Nanobody changes at a helix and loop surface of Cse2/CasB

The binder covers a mainly helical patch on the type I-E CRISPR-associated protein Cse2/CasB from Alphaproteobacteria, along with the loop that follows it. Proline, tryptophan and valine side chains lie there among arginines and glutamates. The binder is a 119-residue nanobody (VHH), and both chains are numbered sequentially, with no antibody numbering scheme.

Target sequence: MPSSQQADNPGVIALRAAGEIGRLGTGELAELRRARVLAEIPAYWRVTVRAGVPETEDWQAILRIFSILTPRGAPEERKPLHDKARPWGAVLCDGGDLGWRAEGETPKPRLLSEARLAQLLAARGAMRRTLMIRAARMLAATRNPGDGVNVAQIAWSLIAPDRPEIIARDYYHRLDRPTRTVNEETPANG

Starting binder: EVQLVESGGGLVQPGGSLRLSCAASGRLSDYYFMGWFRQAPGQEREFVALILLASSKTDYSDSAKGRFTISRDNAKNTVYLQMNSLKPEDTGVYFCAARSRSDKNGNYWGQGTQVTVSS

Co-folded model of the target and the binder:
């Protein structure tokens, strides 16, 4: 096992869990995505054991979000879900689109409106889990397969919700600074 | 307090069979799952098999499918791993793992039982 700090850290657990889910076969991943109760799915327990995931409602929601966001397809062809360069707040703004609102392009709507972001950040307990899962489903519907997100920030958003300023900061930073263009209007690389 | 005691390991030639046992404290219905993981020297602990104790649904690693069978005996509060057609790559320490329904502290592990497959 890793050090006690690494083993107890929600971010480290999230990275491991996202990795374990990313290695699931297509049938196993589909089963997790559609399950009403994750504890009834054997692969769920395999993930929790290998990643050291606690059995709490927050962690069940986190693993459901990772299952929703993990790219479809064969595990050996999947890009990792975790991308430390794509903050959760930023993807709640741009929907995972690195070229979002590049200069000269038709403006695309935000994934979450400011009102919906505020509702998410204020919510606690079951409502926060519900709104986070809904945001994940919205993101999955608009995001290209293989685009990543900072999974540690997703986990921290549920485990320690009293730090909403990081998510809001990253959302508004993305809103205020859309895809940087160069003289030839090149989108930012993913 | 959860206690898991493995037995049944040993030395066996390739193609042979072993049955591992994991005796749990309390009733099997007190657990979400029980299962088996193994670890060879210098390797990470690897999933082998598990059984959900409410439904008896099972899951196996790719290397275990078709050769290993996990089963339960409620009267003895024991879960078994029948291992057939053993190969040298099955060599390692086999750990029983469980998650208690009444205790939200991580997984519980037994002390392990050595399985060695060698000609």
């Amino acid at each position: 096992m890793p050090s006690s700090q690494q083993a107890d850290n929600p971010g480290v657990i999230a990275l491991r869990a996202a990795g374990e889910i990313g290695r699931l076969g297509t049938g196993e991943l589909a089963e997790l995505r559609r399950a009403r109760v994750l504890a009834e799915i054997p692969a769920y327990w395999r993930v929790t054991v290998r990643a050291g995931v606690p059995e709490t409602e927050d962690w069940q929601a986190i693993l459901r979000i990772f299952s929703i966001l993990t790219p479809r397809g064969a595990p050996e062809e999947r890009k990792p879900l975790h991308d430390k360069a794509r903050p959760w707040g930023a993807v709640l703004c741009d929907g995972g689109d690195l070229g979002w609102r590049a200069e000269g392009e038709t403006p695309k709507p935000r994934l979450l409106s400011e009102a919906r972001l505020a509702q998410l950040l204020a919510a606690r307990g079951a409502m926060r889990r519900t709104l986070m899962i809904r945001a994940a489903r919205m993101l999955a519907a608009t995001r290209n397969p293989g685009d990543g997100v900072n999974v540690a920030q997703i986990a921290w958003s549920l485990i320690a919700p009293d730090r909403p300023e990081i998510i809001a900061r990253d959302y508004y930073h993305r809103l205020d600074r859309p895809t940087r263009t160069v003289n030839e209007e090149t989108p930012a690389n993913g | 307090e959860v206690q898991l005691v493995e037995s049944g390991g040993g030395l066996v030639q390739p193609g042979g069979s072993l049955r591992l046992s994991c005796a749990a404290s309390g009733r099997l219905s007190d657990y979400y799952f029980m299962g088996w993981f193994r670890q060879a020297p210098g390797q990470e602990r690897e999933f082998v098999a598990l059984i959900l104790l409410a439904s008896s649904k099972t899951d196996y690693s790719d290397s275990a499918k078709g050769r290993f069978t996990i089963s339960r005996d409620n009267a003895k509060n024991t879960v078994y791993l029948q291992m057939n057609s053993l190969k040298p790559e099955d060599t390692g320490v086999y750990f029983c793992a469980a998650r208690s329904r009444s205790d939200k502290n991580g997984n519980y592990w037994g002390q392990g039982t050595q399985v060695t497959v060698s000609s």

All structures and binding outcomes here are computed, not measured. Each mutant is made from and compared with the parent, meaning the best design up to that point.

In the starting model, binder Y32, F33 and R99 gather around target W45, while binder F33, F37, N107 and W109 meet target V49. CDR2 of the binder lies over target P42.

Mutant 1. The complex between the target and the L52M, D59S, R99T variant is predicted to hold together far less tightly than the parent's. In the parent, CDR2 residue L52 rests on target E40, P42 and W45, and its neighbor D59 forms a salt bridge with target R46. In CDR3, R99 lies against target W45 and hydrogen bonds to the backbone of target V53. The mutant cannot be placed reliably. Serine lacks the charge and threonine the reach of the residues they replace, but no single change can be blamed.

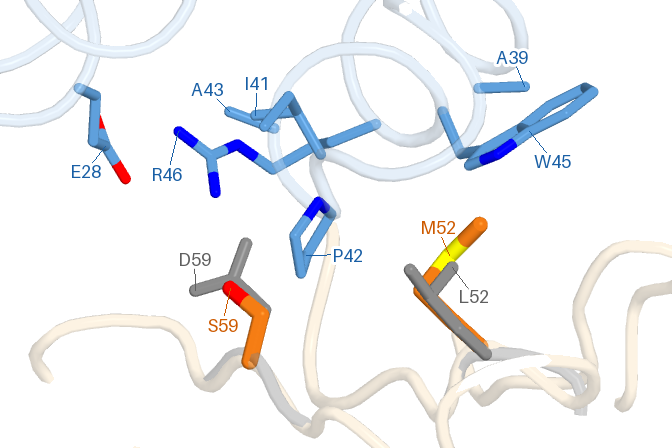
L52M and D59S laid onto the parent's pose near target E28, P42, W45 and R46, with old side chains gray, new ones orange and target residues blue. In every panel, a dashed line is a polar contact in that particular model; the text counts only contacts that most of the models share.

Mutant 2. Following G106Y, the binder is predicted to bind the target more strongly. Neither the glycine nor the tyrosine at this CDR3 position touches the target consistently, so contacts do not explain the gain. Replacing glycine may restrict the loop to a useful shape. G106Y is carried forward.

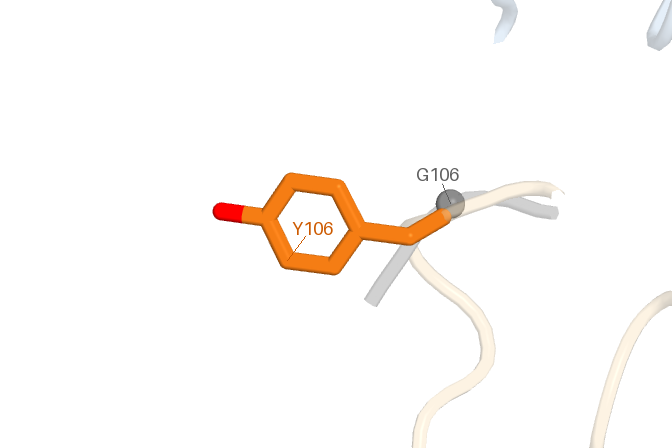
G106Y, with no target residue close enough to be drawn.

Mutant 3. Predicted binding after F33E is far worse than that of the parent. The CDR1 phenylalanine sits against target W45 and V49, and with glutamate in its place no dependable binding arrangement emerges. Burying a carboxylate against these largely nonpolar side chains would mean stripping away its water with little in return, a likely reason for the loss.

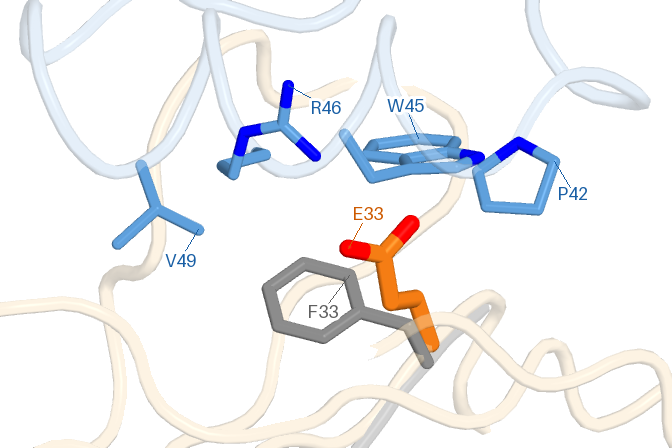
F33E laid onto the parent's pose beside target P42, W45, R46 and V49.

Mutant 4. The F33M, L52I, N105H variant is a far worse binder than the parent in the prediction. Binder M33 still meets target W45 but loses the phenylalanine's contact with V49. Binder I52 keeps target E40, P42 and W45, and H105 in CDR3 touches target P54 as the asparagine does. The missing V49 contact makes F33M a plausible culprit, though the other changes may contribute.

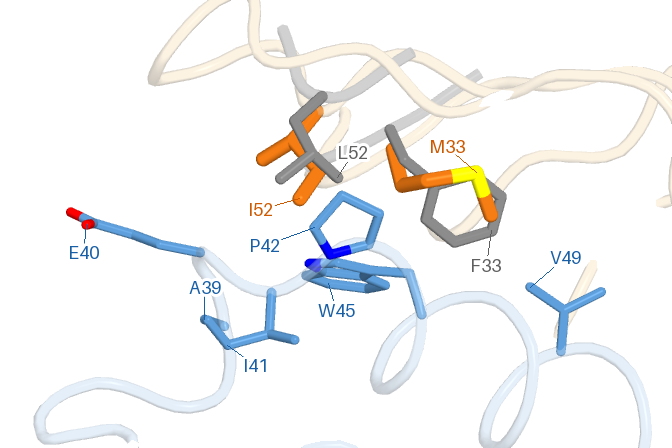
L52I and F33M with target E40, P42, W45 and V49.

Mutant 5. What is modeled here is Y32R, R99S and K104S together, and the combination appears to impair binding severely. In the parent, CDR1 residue Y32 lies against target W45 and E55, R99 links target W45 and V53, and CDR3 residue K104 touches target E55 and shares a backbone hydrogen bond with it. The mutant's placement is too uncertain to read new contacts. Replacing both Y32 and R99 probably leaves W45 poorly covered, but the effects cannot be separated.

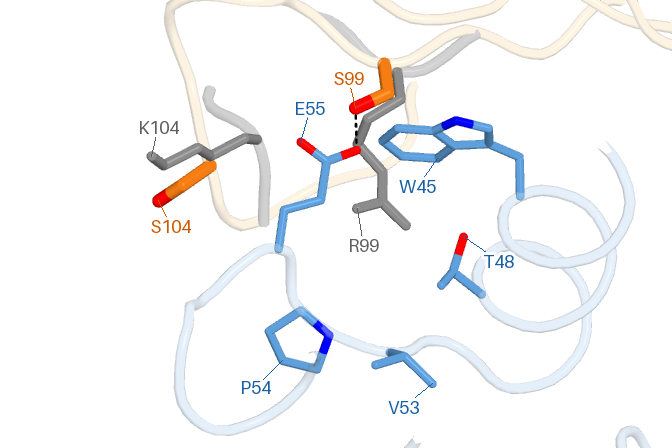
R99S and K104S near target W45, T48, V53, P54 and E55.

Mutant 6. The K57H, T58I, N107V variant is expected to form a much looser complex than the parent. In CDR2, K57 rests on target P42, whereas histidine only grazes E40 and P42. The faint contact of binder T58 with P42 fades with isoleucine. In CDR3, valine at 107 keeps the asparagine's contact with target V49. A weaker hold around P42 may account for the loss, though no change is tested alone.

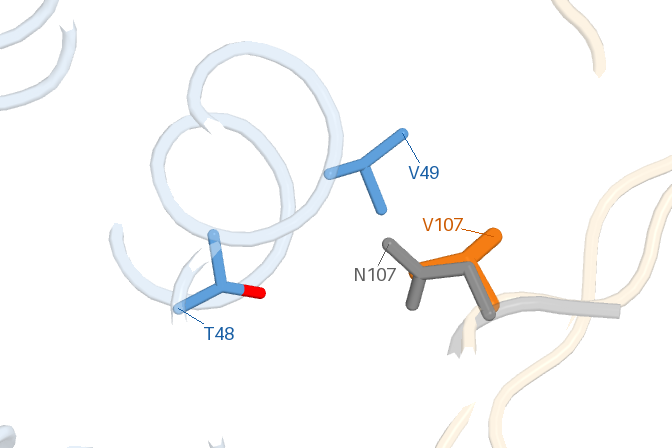
N107V beside target T48 and V49.

Mutant 7. With R99K, the binder is predicted to bind more weakly. Lysine retains the positive charge and the contact with target W45, but the hydrogen bond to the backbone of target V53 disappears. Charge alone therefore seems insufficient: arginine's longer reach and flat guanidinium group probably let it lie on the ring while donating a hydrogen bond.

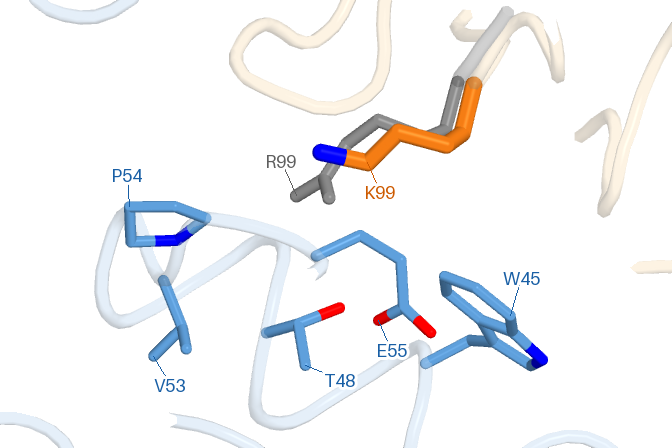
R99K with target W45, T48, V53, P54 and E55.

Mutant 8. Modeled binding after F33Y is far worse than the parent's. Tyrosine still contacts target W45 and V49, but the binder shifts on the target. The only addition is a hydroxyl, which suggests that this site has no room or no partner for a polar tip.

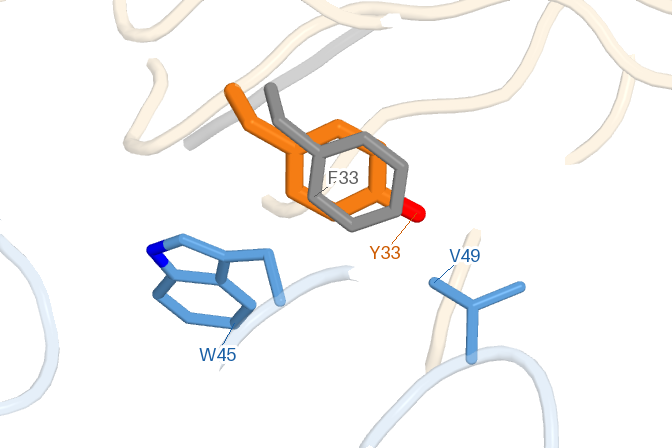
F33Y against target W45 and V49.

Mutant 9. The K57M variant is predicted to be a worse binder than the parent. Methionine lies against target P42 just as lysine does, so the contacts leave the result unexplained. One possibility is that lysine's positive charge is useful near target E40.

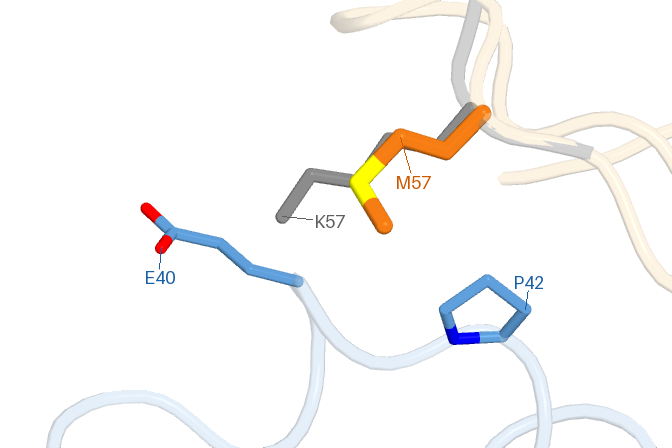
K57M near target E40 and P42.

Mutant 10. Modeled together, F33S, K57D and K104H appear to impair binding greatly. The parent's residues meet target W45 and V49, P42, and E55 respectively, while the mutant finds no convincing position on the target. Serine is too small to replace the ring at 33, and aspartate reverses the charge at 57. Both positions are sensitive to single changes, so this result says little about histidine at 104.

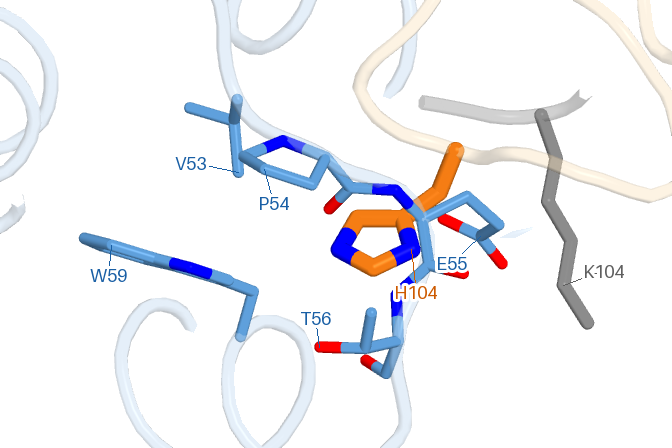
K104H laid onto the parent's pose near target V53, P54, E55, T56 and W59.

Mutant 11. The K104G variant is predicted to form a tighter complex than the parent. Glycine gives up the lysine's side-chain contact with target E55 but keeps the hydrogen bond between the two backbones. The side chain thus looks dispensable, even beside an opposite charge, and glycine may let CDR3 settle into the backbone pairing with less strain. K104G joins G106Y in the parent.

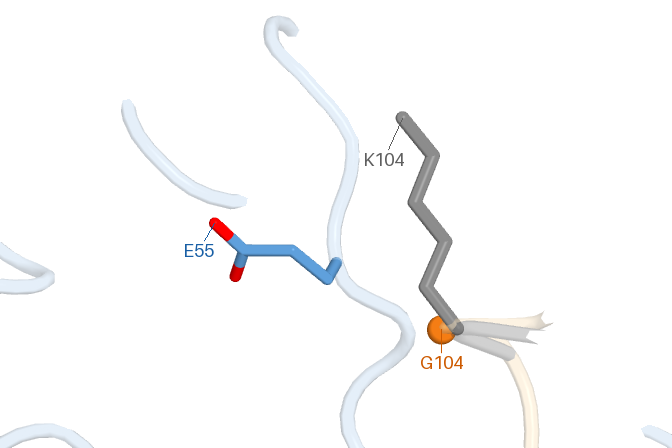
K104G next to target E55.

Mutant 12. Following L52V, the binder is expected to bind more weakly. The shorter valine still meets target E40 and P42 but no longer reaches W45. Binder L50 also loses contact with target R46, and binder K57 loses a hydrogen bond that it makes to the backbone of target E40 in the current parent. Leucine's length probably helps seat CDR2 as a whole.

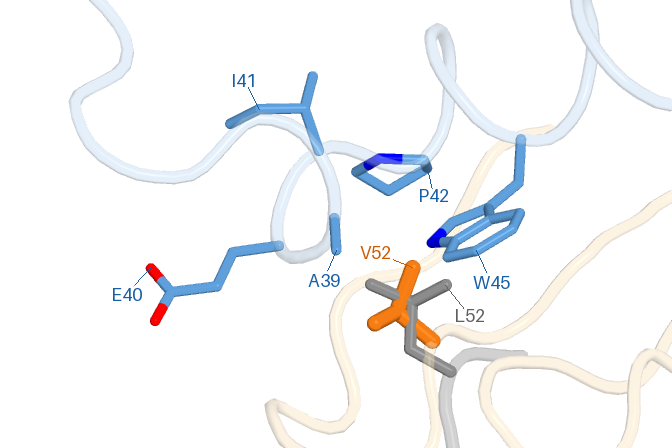
L52V with target A39, E40, I41, P42 and W45.

Mutant 13. Predicted binding after D59L, D103N and N105Y is better than that of the parent. Binder D59 pairs with target R46 but also sits near the like-charged target E28. Leucine gives up the salt bridge, removes that likely repulsion, and fits against target P42, A43 and R46. Binder Y105 lies firmly on target P54 and T56, which the asparagine only brushes. Position 103 in CDR3 makes no lasting contact either way, and the hydrogen bond from binder K57 to target E40 is lost. Improved packing plausibly outweighs the lost polar contacts, but the credit belongs to the set, and all three changes are carried forward.

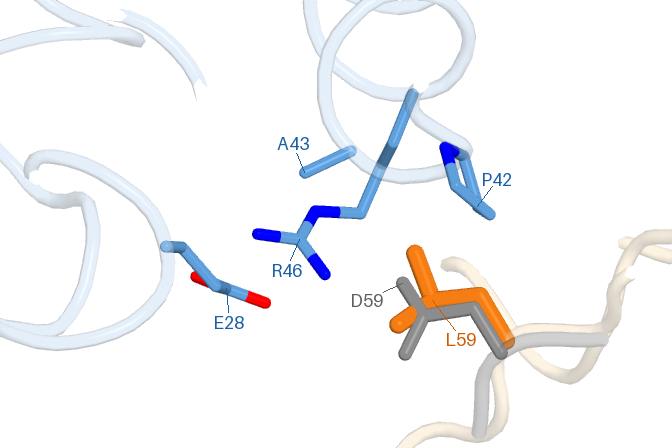
D59L among target E28, P42, A43 and R46.

Mutant 14. The R99V variant comes out as a far worse binder than the parent in the model. In this parent, the arginine hydrogen bonds to target T48 as well as the V53 backbone, while still lying on W45. With valine, the binder has no well-defined placement. A short, nonpolar side chain can supply neither hydrogen bond, which likely explains the loss.

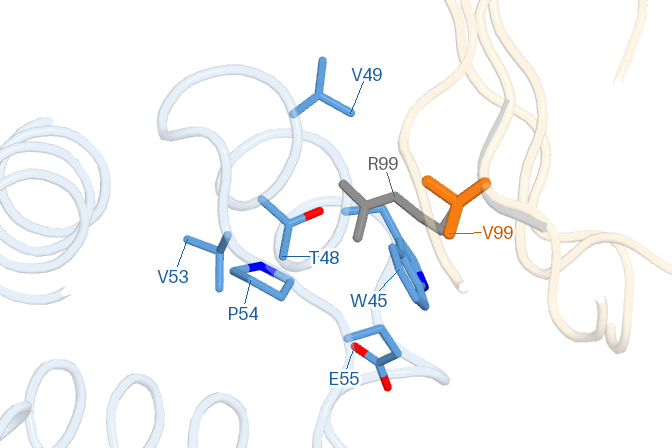
R99V laid onto the parent's pose near target W45, T48, V49 and V53.

Mutant 15. The change modeled here is Y105G, and it appears to impair binding sharply. The tyrosine covers target P54 and T56, whereas glycine makes only glancing contact with P54 and E55. The binder shifts, and its R99 loses the hydrogen bond to target T48. The ring probably steadies CDR3 against the target loop, as aromatic rings often stack well on proline.

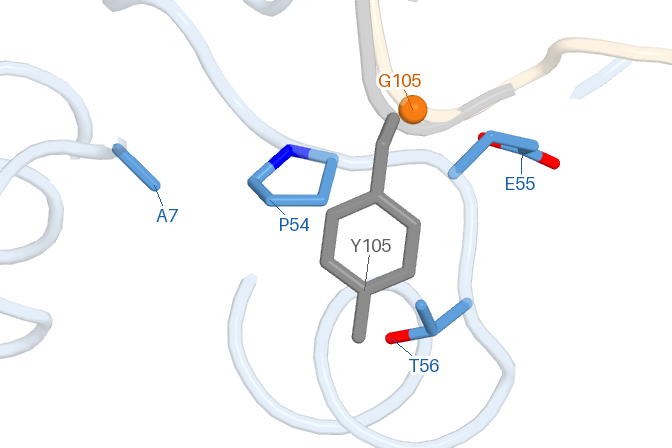
Y105G near target A7, P54, E55 and T56.

Mutant 16. The Y106Q variant is predicted to form a far weaker complex than the parent. By this stage the tyrosine rests against Q5, near the target's N terminus. Glutamine yields no trustworthy arrangement of the complex. Since tyrosine is favored over both glycine and glutamine, its ring may matter, through this contact or by supporting the shape of CDR3.

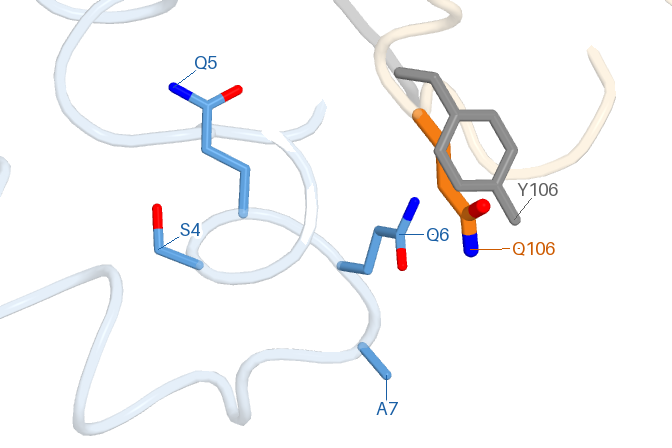
Y106Q beside target S4, Q5, Q6 and A7.

Mutant 17. Following R99L, the binder is predicted to bind far more weakly. The arginine's contacts with target W45, T48 and V53 give way to a model with no reliable placement. Leucine offers more nonpolar surface than valine but no side-chain hydrogen bonds. Together with the milder loss for lysine, this suggests that the position needs both length and a polar, positive tip.

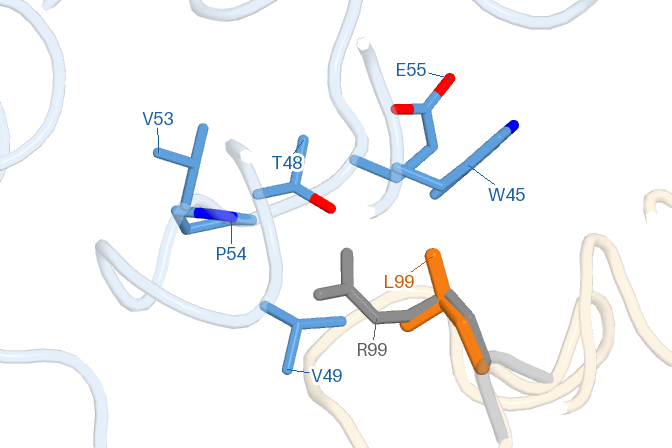
R99L laid onto the parent's pose near target W45, T48, V49 and V53.

The best design overall is mutant 13, which carries D59L, D103N, K104G, N105Y and G106Y. It is predicted to bind far better than the starting binder, and its interface is modeled with confidence.

Final binder: EVQLVESGGGLVQPGGSLRLSCAASGRLSDYYFMGWFRQAPGQEREFVALILLASSKTLYSDSAKGRFTISRDNAKNTVYLQMNSLKPEDTGVYFCAARSRSNGYYNYWGQGTQVTVSS

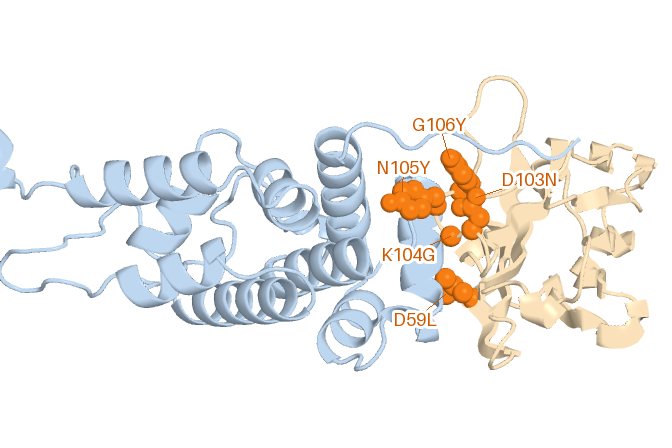
The whole final complex, with the target pale blue, the binder pale orange and the side chains that differ from the start as orange spheres.

The predictions favor a close nonpolar fit around target W45 and V49. Phenylalanine at binder position 33 touches both and is preferred even to tyrosine. Binder Y32, F37, N107 and W109 add to this cover, although none is tested alone. Arginine is favored at binder position 99, where it lies on W45 and hydrogen bonds to target T48 and the V53 backbone.

Around target P42, the models prefer leucine at binder position 52, long enough to reach W45, and lysine at 57. Leucine at 59 fits against target P42, A43 and R46, though its support comes only from a combined change. Along the target loop, they favor glycine at binder position 104, which keeps the backbone bond to E55, and tyrosine at 105 over P54 and T56. Tyrosine is also preferred at 106, near target Q5.

The predictions argue against charge or a hydroxyl at binder position 33, a shorter side chain at 52, loss of the charge at 57, replacement of R99, and removal of the rings at 105 and 106.